The starting design was a 69-residue minibinder, a long N-terminal loop followed by three helices, and it had no reliably predicted way of sitting on its target, the putative ABC transporter ATP-binding protein YxlF. All structures and effects here came from comparing computed models, not from measurements.

Target sequence: MDFPLQVDNLTKVYGRQRGIDGASFTVRPGRIVGLLGPNGSGKSTTLHCITGYHRLSSGGITIAGHPHDTAAAKNRLGFLPDDLPLPESLSGRELLMLHAHLRPGLDLAAAYDLFDVFDLADHLDKYVGDYSHGMKRKLQLVLATAHRPRLLVLDEPLRGLDPEAAILMNTVIERSAGAGNGVLIATHDLFAAERGCDEVVIVSEGRVVTQGAPAELLERHRAANLEALFLALTGIGTGLERKLQHLTHTLDPDRIDPVATEVSGGIS

Starting binder: SDDRIFPPIKDLKLTAEEDARIKRFLRDNDAAERSGGPDAAARIERLSREWTAAMRATPESKRRFDLLP

The two are predicted to dock like this:
Amino acid sequence: MDFPLQVDNLTKVYGRQRGIDGASFTVRPGRIVGLLGPNGSGKSTTLHCITGYHRLSSGGITIAGHPHDTAAAKNRLGFLPDDLPLPESLSGRELLMLHAHLRPGLDLAAAYDLFDVFDLADHLDKYVGDYSHGMKRKLQLVLATAHRPRLLVLDEPLRGLDPEAAILMNTVIERSAGAGNGVLIATHDLFAAERGCDEVVIVSEGRVVTQGAPAELLERHRAANLEALFLALTGIGTGLERKLQHLTHTLDPDRIDPVATEVSGGIS
Amino acid sequence: SDDRIFPPIKDLKLTAEEDARIKRFLRDNDAAERSGGPDAAARIERLSREWTAAMRATPESKRRFDLLP
């Protein structure tokens, strides 16, 4: 069976800096997999190796049964980066036509329909440099999906989106998985991942520390929720407790109600 | 510090010359498609090959071109 994604002992080092070491996981057809980890844990390195932005040091990656560094794999991959620049001197139409030329199988009718859905149709002939941040994110999503990829890789896809755009993004994710494609989402939003991902891969300090369906992981590790599990497995929990004690002390001009510990349960 | 795990985003931006090449290619390709004729497909294919080679002419331009979404 050809998996949308297979990562086998992926290792990437940058001189003295840790990237990712020995990561193995898969994204099966129709599955939404969350890649979770603190900043500097290897999430971005992993995504950039999968997408070809970085060469691996060792291991292997296949996309829809093809080695990831081939045109066949690239044509089956859609990538929504967190911070990739766009050619700002092109119009949206020009950029779309360029991608249609470069990507066999890009469905222009679907791409224009997505422009309409995302409220980009009236801006099609304006320079991309004049697009708002939210418009640029919507454009990137169109470019990532218009060729109907077998694997959709999303780097922090909901960050900075207004509520309507977030609903549209989640709909794209669900529709891609519903069509039998694989989705890999790198995020810090542990509550969203617990609810929206079929499986999660947790990375810390350049290594995969656990993986599986959220409910199974919570039972195996006897954790109340994915946030608690994440903090325990990454070692962040101990450091955060010390920071919260320091913050509470710094902000306490006099006696304050001792319910300060509830802050540790917050999101993001 | 300069301990980036991946190439800086600024290094992936196309130059003004590369932007101009893209716009010229799109115009030339559109004109070739609209002109038609018995050799239109072959002309379009040649134009595409020549443009791709130009965009990939140096290691830096090749890297930027290959990393476009």

The first design combined D3A and I5M in the binder's loop, where neither residue had definable contacts. Predicted binding was essentially unchanged, so the start remained the incumbent. Removing a charge and exchanging one hydrophobic side chain for another left the placement uncertain.

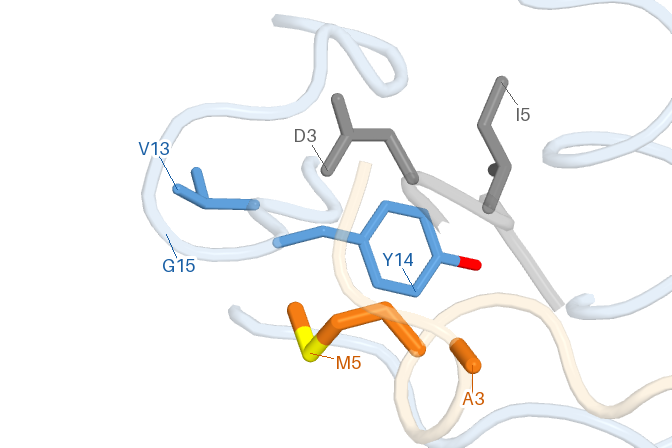
D3A and I5M near target V13, Y14 and G15, with the old binder overlaid on the new pose, old side chains gray, new ones orange and target residues blue. The close-ups each come from a single predicted structure, whose polar contacts are dashed; the discussion ignores those that don't recur across predictions.

P69E made the binder's terminal proline, also without a known partner, acidic. It made no real difference to predicted binding and was dropped. E69 lay against target L102 with a backbone hydrogen bond to R103, but these contacts brought no evident benefit.

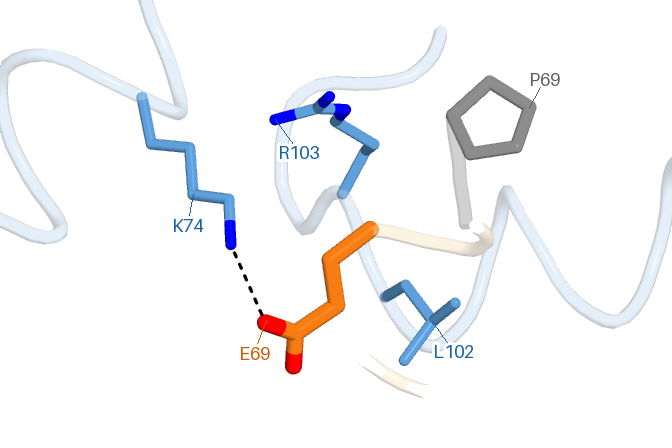
P69E with target K74, L102 and R103.

Next came P7W in the loop and F65L in helix 3, neither position having assignable contacts. The pair was predicted to impair binding. The binder still lacked a dependable placement, so contacts could not explain why.

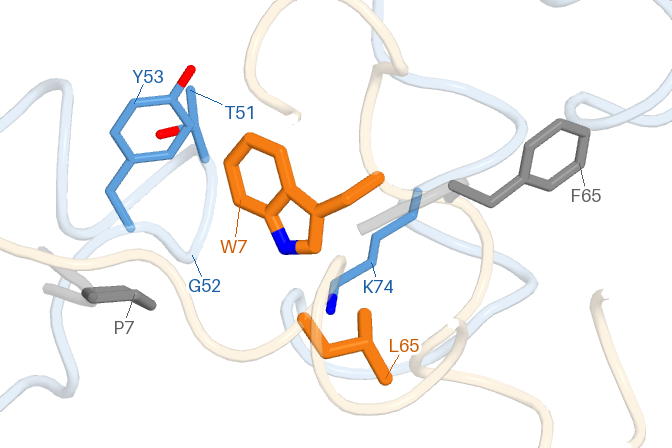
P7W and F65L with target T51, G52, Y53 and K74.

N29V replaced a polar helix 1 residue whose contacts were likewise undefined. It was predicted to improve binding, and this design became the incumbent. V29 had no consistent target partner, so the effect may have been indirect, perhaps through how the helix sat.

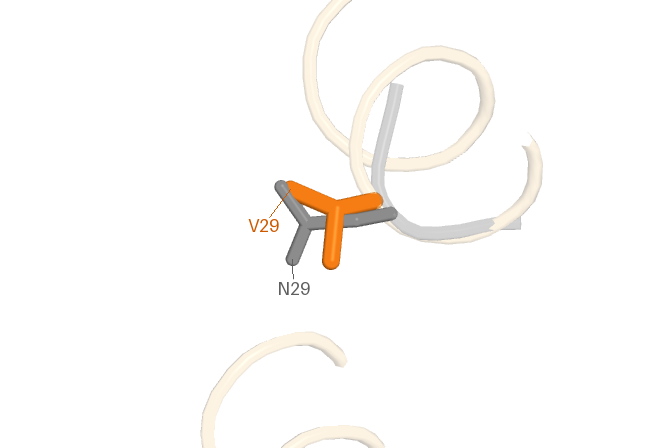
N29V, with no target residue near enough to draw.

On that background, F6P changed a loop residue resting on target H54, and D19Q changed a helix 1 residue hydrogen-bonded to target S89. Predicted binding improved greatly, and both were kept. P6 nestled against target Y14, Y53 and H54. Q19 kept the S89 bond, added bonds to the target backbone at E88 and S89, and contacted P87, S89 and L90. Binder P7 also gained a backbone hydrogen bond to target Y53. Glutamine reaches farther than aspartate and can donate hydrogen bonds, while proline stiffens a loop; either could have contributed.

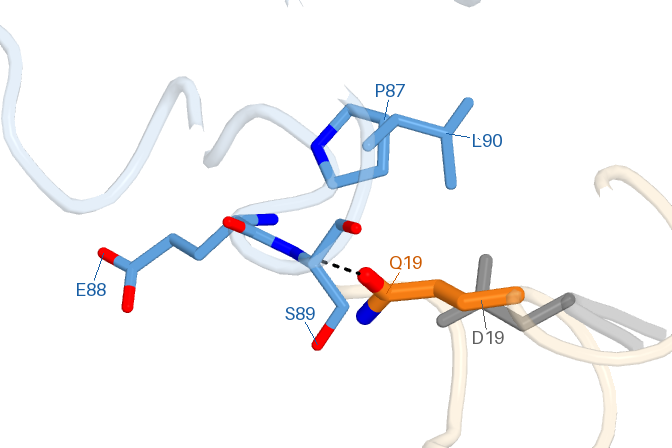
D19Q with target P87, E88, S89 and L90.

L14W enlarged a loop residue touching target P87, while W51F shrank a helix 2 residue lying on target L98 and L102. Together they were predicted to improve binding and were carried forward. W14 covered target L86 and P87 and hydrogen-bonded to the P85 backbone, while F51 retained both leucines. Binder F25 and V29 gained contacts with target L98 and H101, respectively, suggesting a closer fit for helix 1, although some loop contacts were lost.

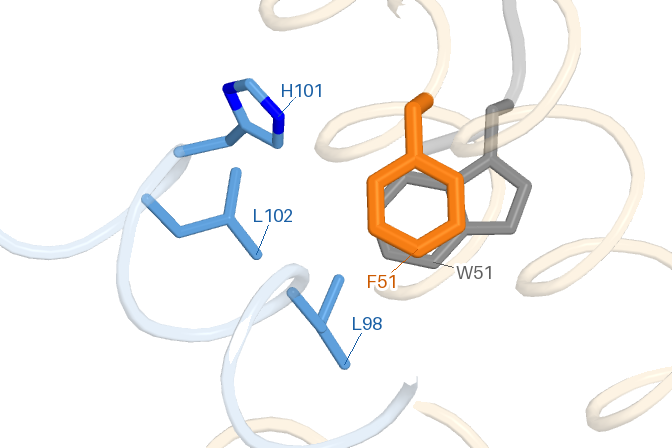
W51F with target L98, H101 and L102.

L26K put a charge where binder leucine met target E94, M97 and L98, and F51M removed the ring on target L98 and L102. This design was predicted to impair binding. Both new residues lost L98 while keeping their other partners, so poorer coverage of that hydrophobic side chain was a plausible cause.

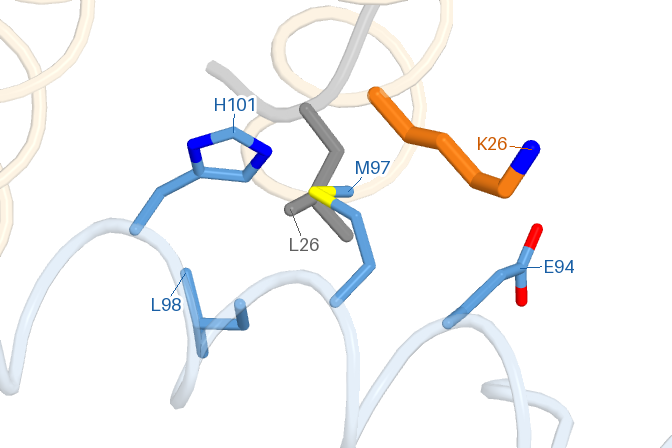
L26K with target E94, M97, L98 and H101.

R63W altered a helix 3 residue touching target Y53. It came with P69V, where proline now contacted target L84, Q140, L143 and A144 and made backbone hydrogen bonds to H99 and R103. The combination was predicted to improve binding and became the incumbent. W63 stayed on Y53, while V69 moved onto target L98 and L102 with a backbone bond to K74. Binder L68 gained target P87 and L95. A reseated tail may have helped, though neither substitution was tested alone.

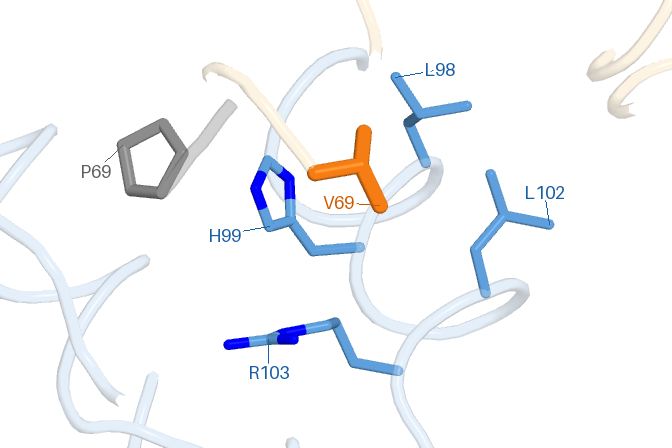
P69V with target L98, H99, L102 and R103.

In the loop, P7L replaced the proline whose backbone bonded to target Y53, and K10W replaced a lysine grazing target D83 and P85. Predicted binding was impaired. Neither new residue held a lasting contact, and binder P6 and I9 also lost Y53, suggesting that the loop no longer held a suitable shape.

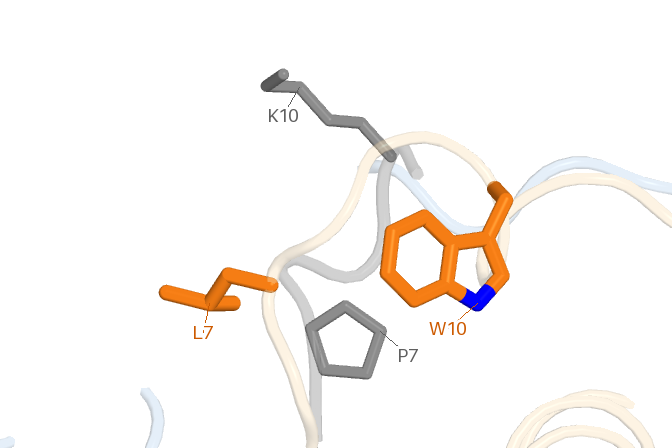
P7L and K10W, with no target residue close enough to show.

F25G and L26P changed neighbors in helix 1, where F25 covered target L98, H101 and L102, and L26 touched target E94 and M97. They were predicted to impair binding severely. G25 made no stable contact, and P26 reached only L98. The likely costs were lost aromatic packing and a destabilized helix, since glycine and proline both disfavor helices.

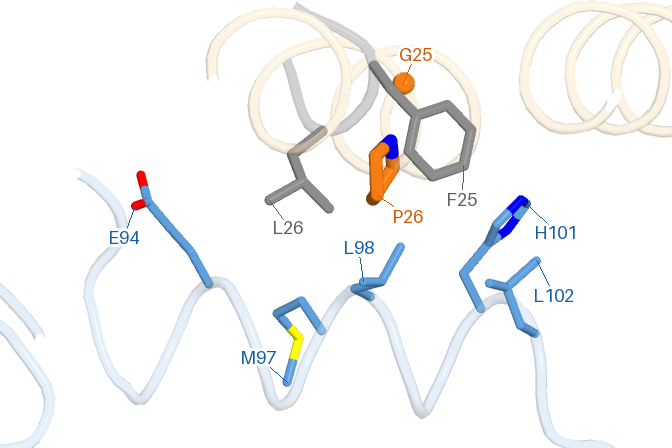
F25G and L26P with target E94, M97, L98, H101 and L102.

P6D replaced the proline on target Y53 and H54, and L12V shortened another loop residue on Y53. The pair was predicted to impair binding. D6 kept both partners, V12 shifted to target P85, and binder I5 lost target Y14. A looser loop or less hydrophobic cover for Y53 could have been responsible.

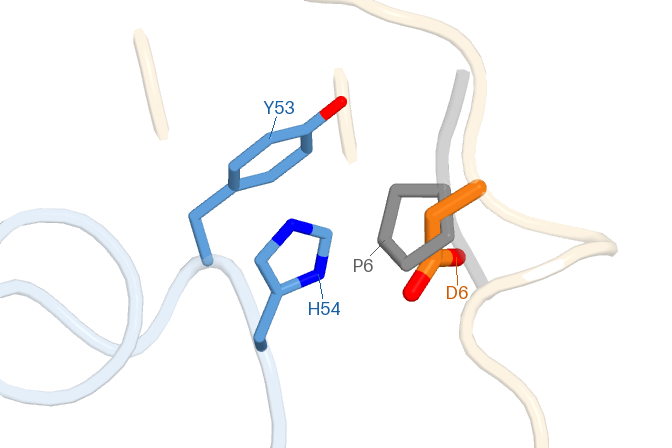
P6D with target Y53 and H54.

W14F removed the indole that bonded to target P85 and covered L86 and P87, while F51H made the ring on target L98 and L102 more polar. Predicted binding stayed about level, and the incumbent stood. F14 kept only P87, and H51 merely brushed the leucines. New contacts from binder I9 to target H48 and binder L12 to target L84 may have compensated.

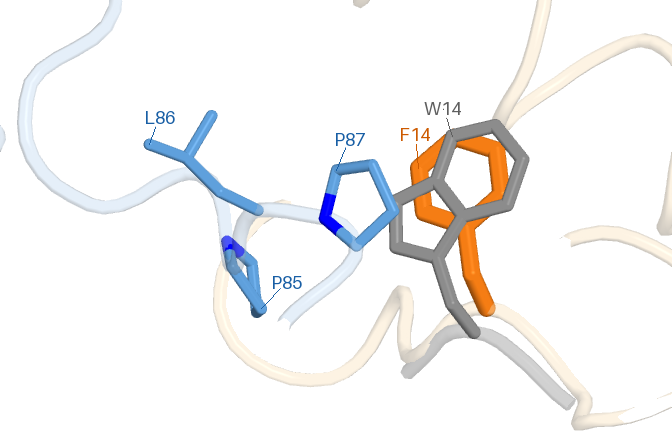
W14F with target P85, L86 and P87.

The same W14F substitution, beside target P85 to P87, was then paired with I5P, at a residue resting on target Y14. The predicted effect was neutral. P5 kept Y14 and F14 again held only P87, suggesting that the tryptophan's hydrogen bond was dispensable here.

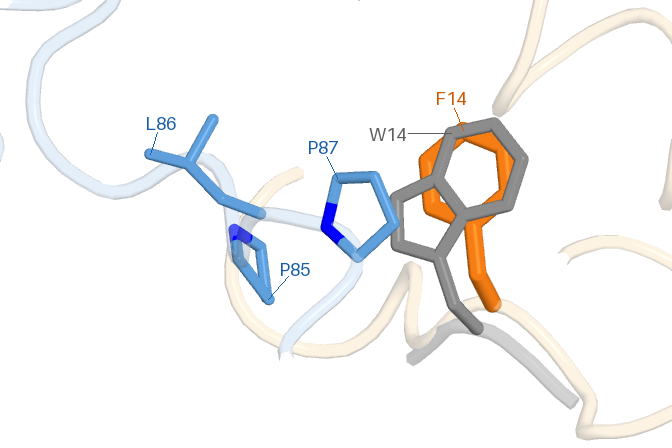
W14F in the design carrying I5P, with target P85, L86 and P87.

Another design joined W14F to I9L, whose isoleucine sat against target Y53, P81 and L84. Predicted binding hardly moved, and neither was kept. L9 traded P81 for target H48, and F14 retained P87. Similar hydrophobic side chains apparently served about equally well.

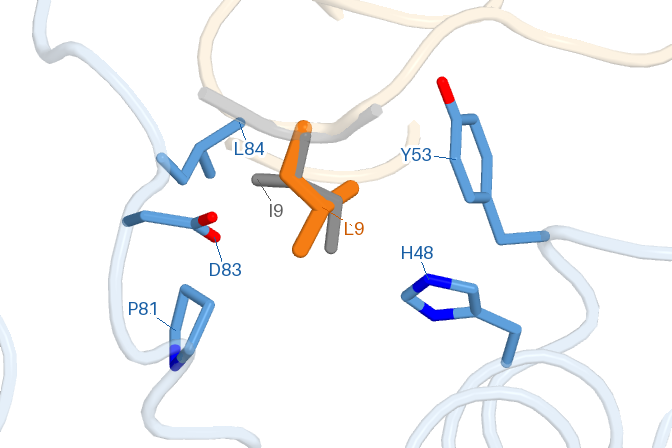
I9L with target H48, Y53, P81, D83 and L84.

D3Y replaced an aspartate salt-bridged to target R55, and F65Y added a hydroxyl to a ring on target L102. The design was predicted to bind much like the incumbent. Y3 lay along R55 and hydrogen-bonded to its backbone and to target K12, perhaps offsetting the lost charge pair. Y65 kept L102.

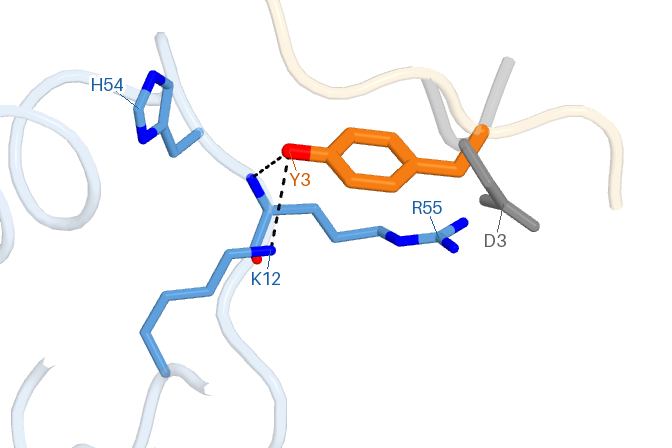
D3Y with target K12, H54 and R55.

K13R and K23R exchanged two binder lysines, the first skimming target P85, the second touching target L90 and E94 and bonding to the S89 backbone. Predicted binding was about the same. R13 had no regular partner, while R23 kept S89 and L90 and formed a salt bridge with E94. Any gain may have been canceled by binder Q19 losing its packing against S89 and L90.

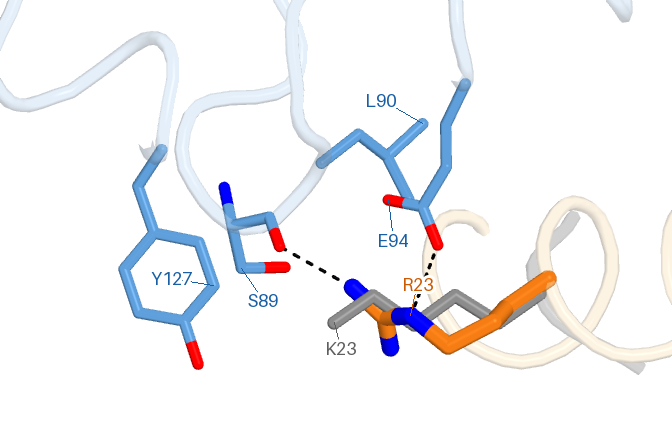
K23R with target S89, L90, E94 and Y127.

The best design overall carried F6P, L14W, D19Q, N29V, W51F, R63W and P69V, which together were predicted to improve binding greatly over the start.

Final binder: SDDRIPPPIKDLKWTAEEQARIKRFLRDVDAAERSGGPDAAARIERLSREFTAAMRATPESKWRFDLLV

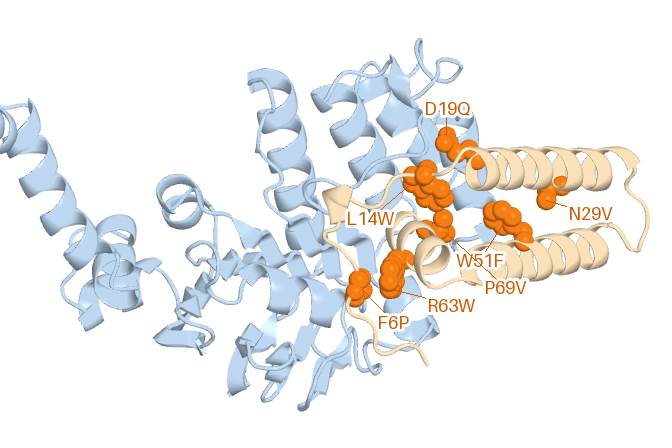
The final complex, with the target pale blue, the binder pale orange and side chains differing from the start as orange spheres.

For this target, the predictions favored hydrophobic cover for two patches, with hydrogen bonds to the target loop at E88 and S89. Around target Y53, that meant binder prolines at 6 and 7, aliphatic residues at 9, 12 and 67, and tryptophan at 63. On the target helix spanning E94 to L102, it meant nonpolar side chains at binder 22, 25, 26, 29, 68 and 69, with rings at 51 and 65. Binder Q19 and a long basic residue at 23 supplied the hydrogen bonds, beside an aromatic residue at 14 on target P87.

Binder positions 3, 5, 9, 13, 14, 23, 51 and 65 tolerated some variation, and extra contacts alone did not guarantee better predicted binding. Most substitutions came in pairs, so individual blame is uncertain, but the predictions argued against replacing the loop prolines at 6 and 7, uncovering target Y53 or L98, or putting glycine and proline into helix 1.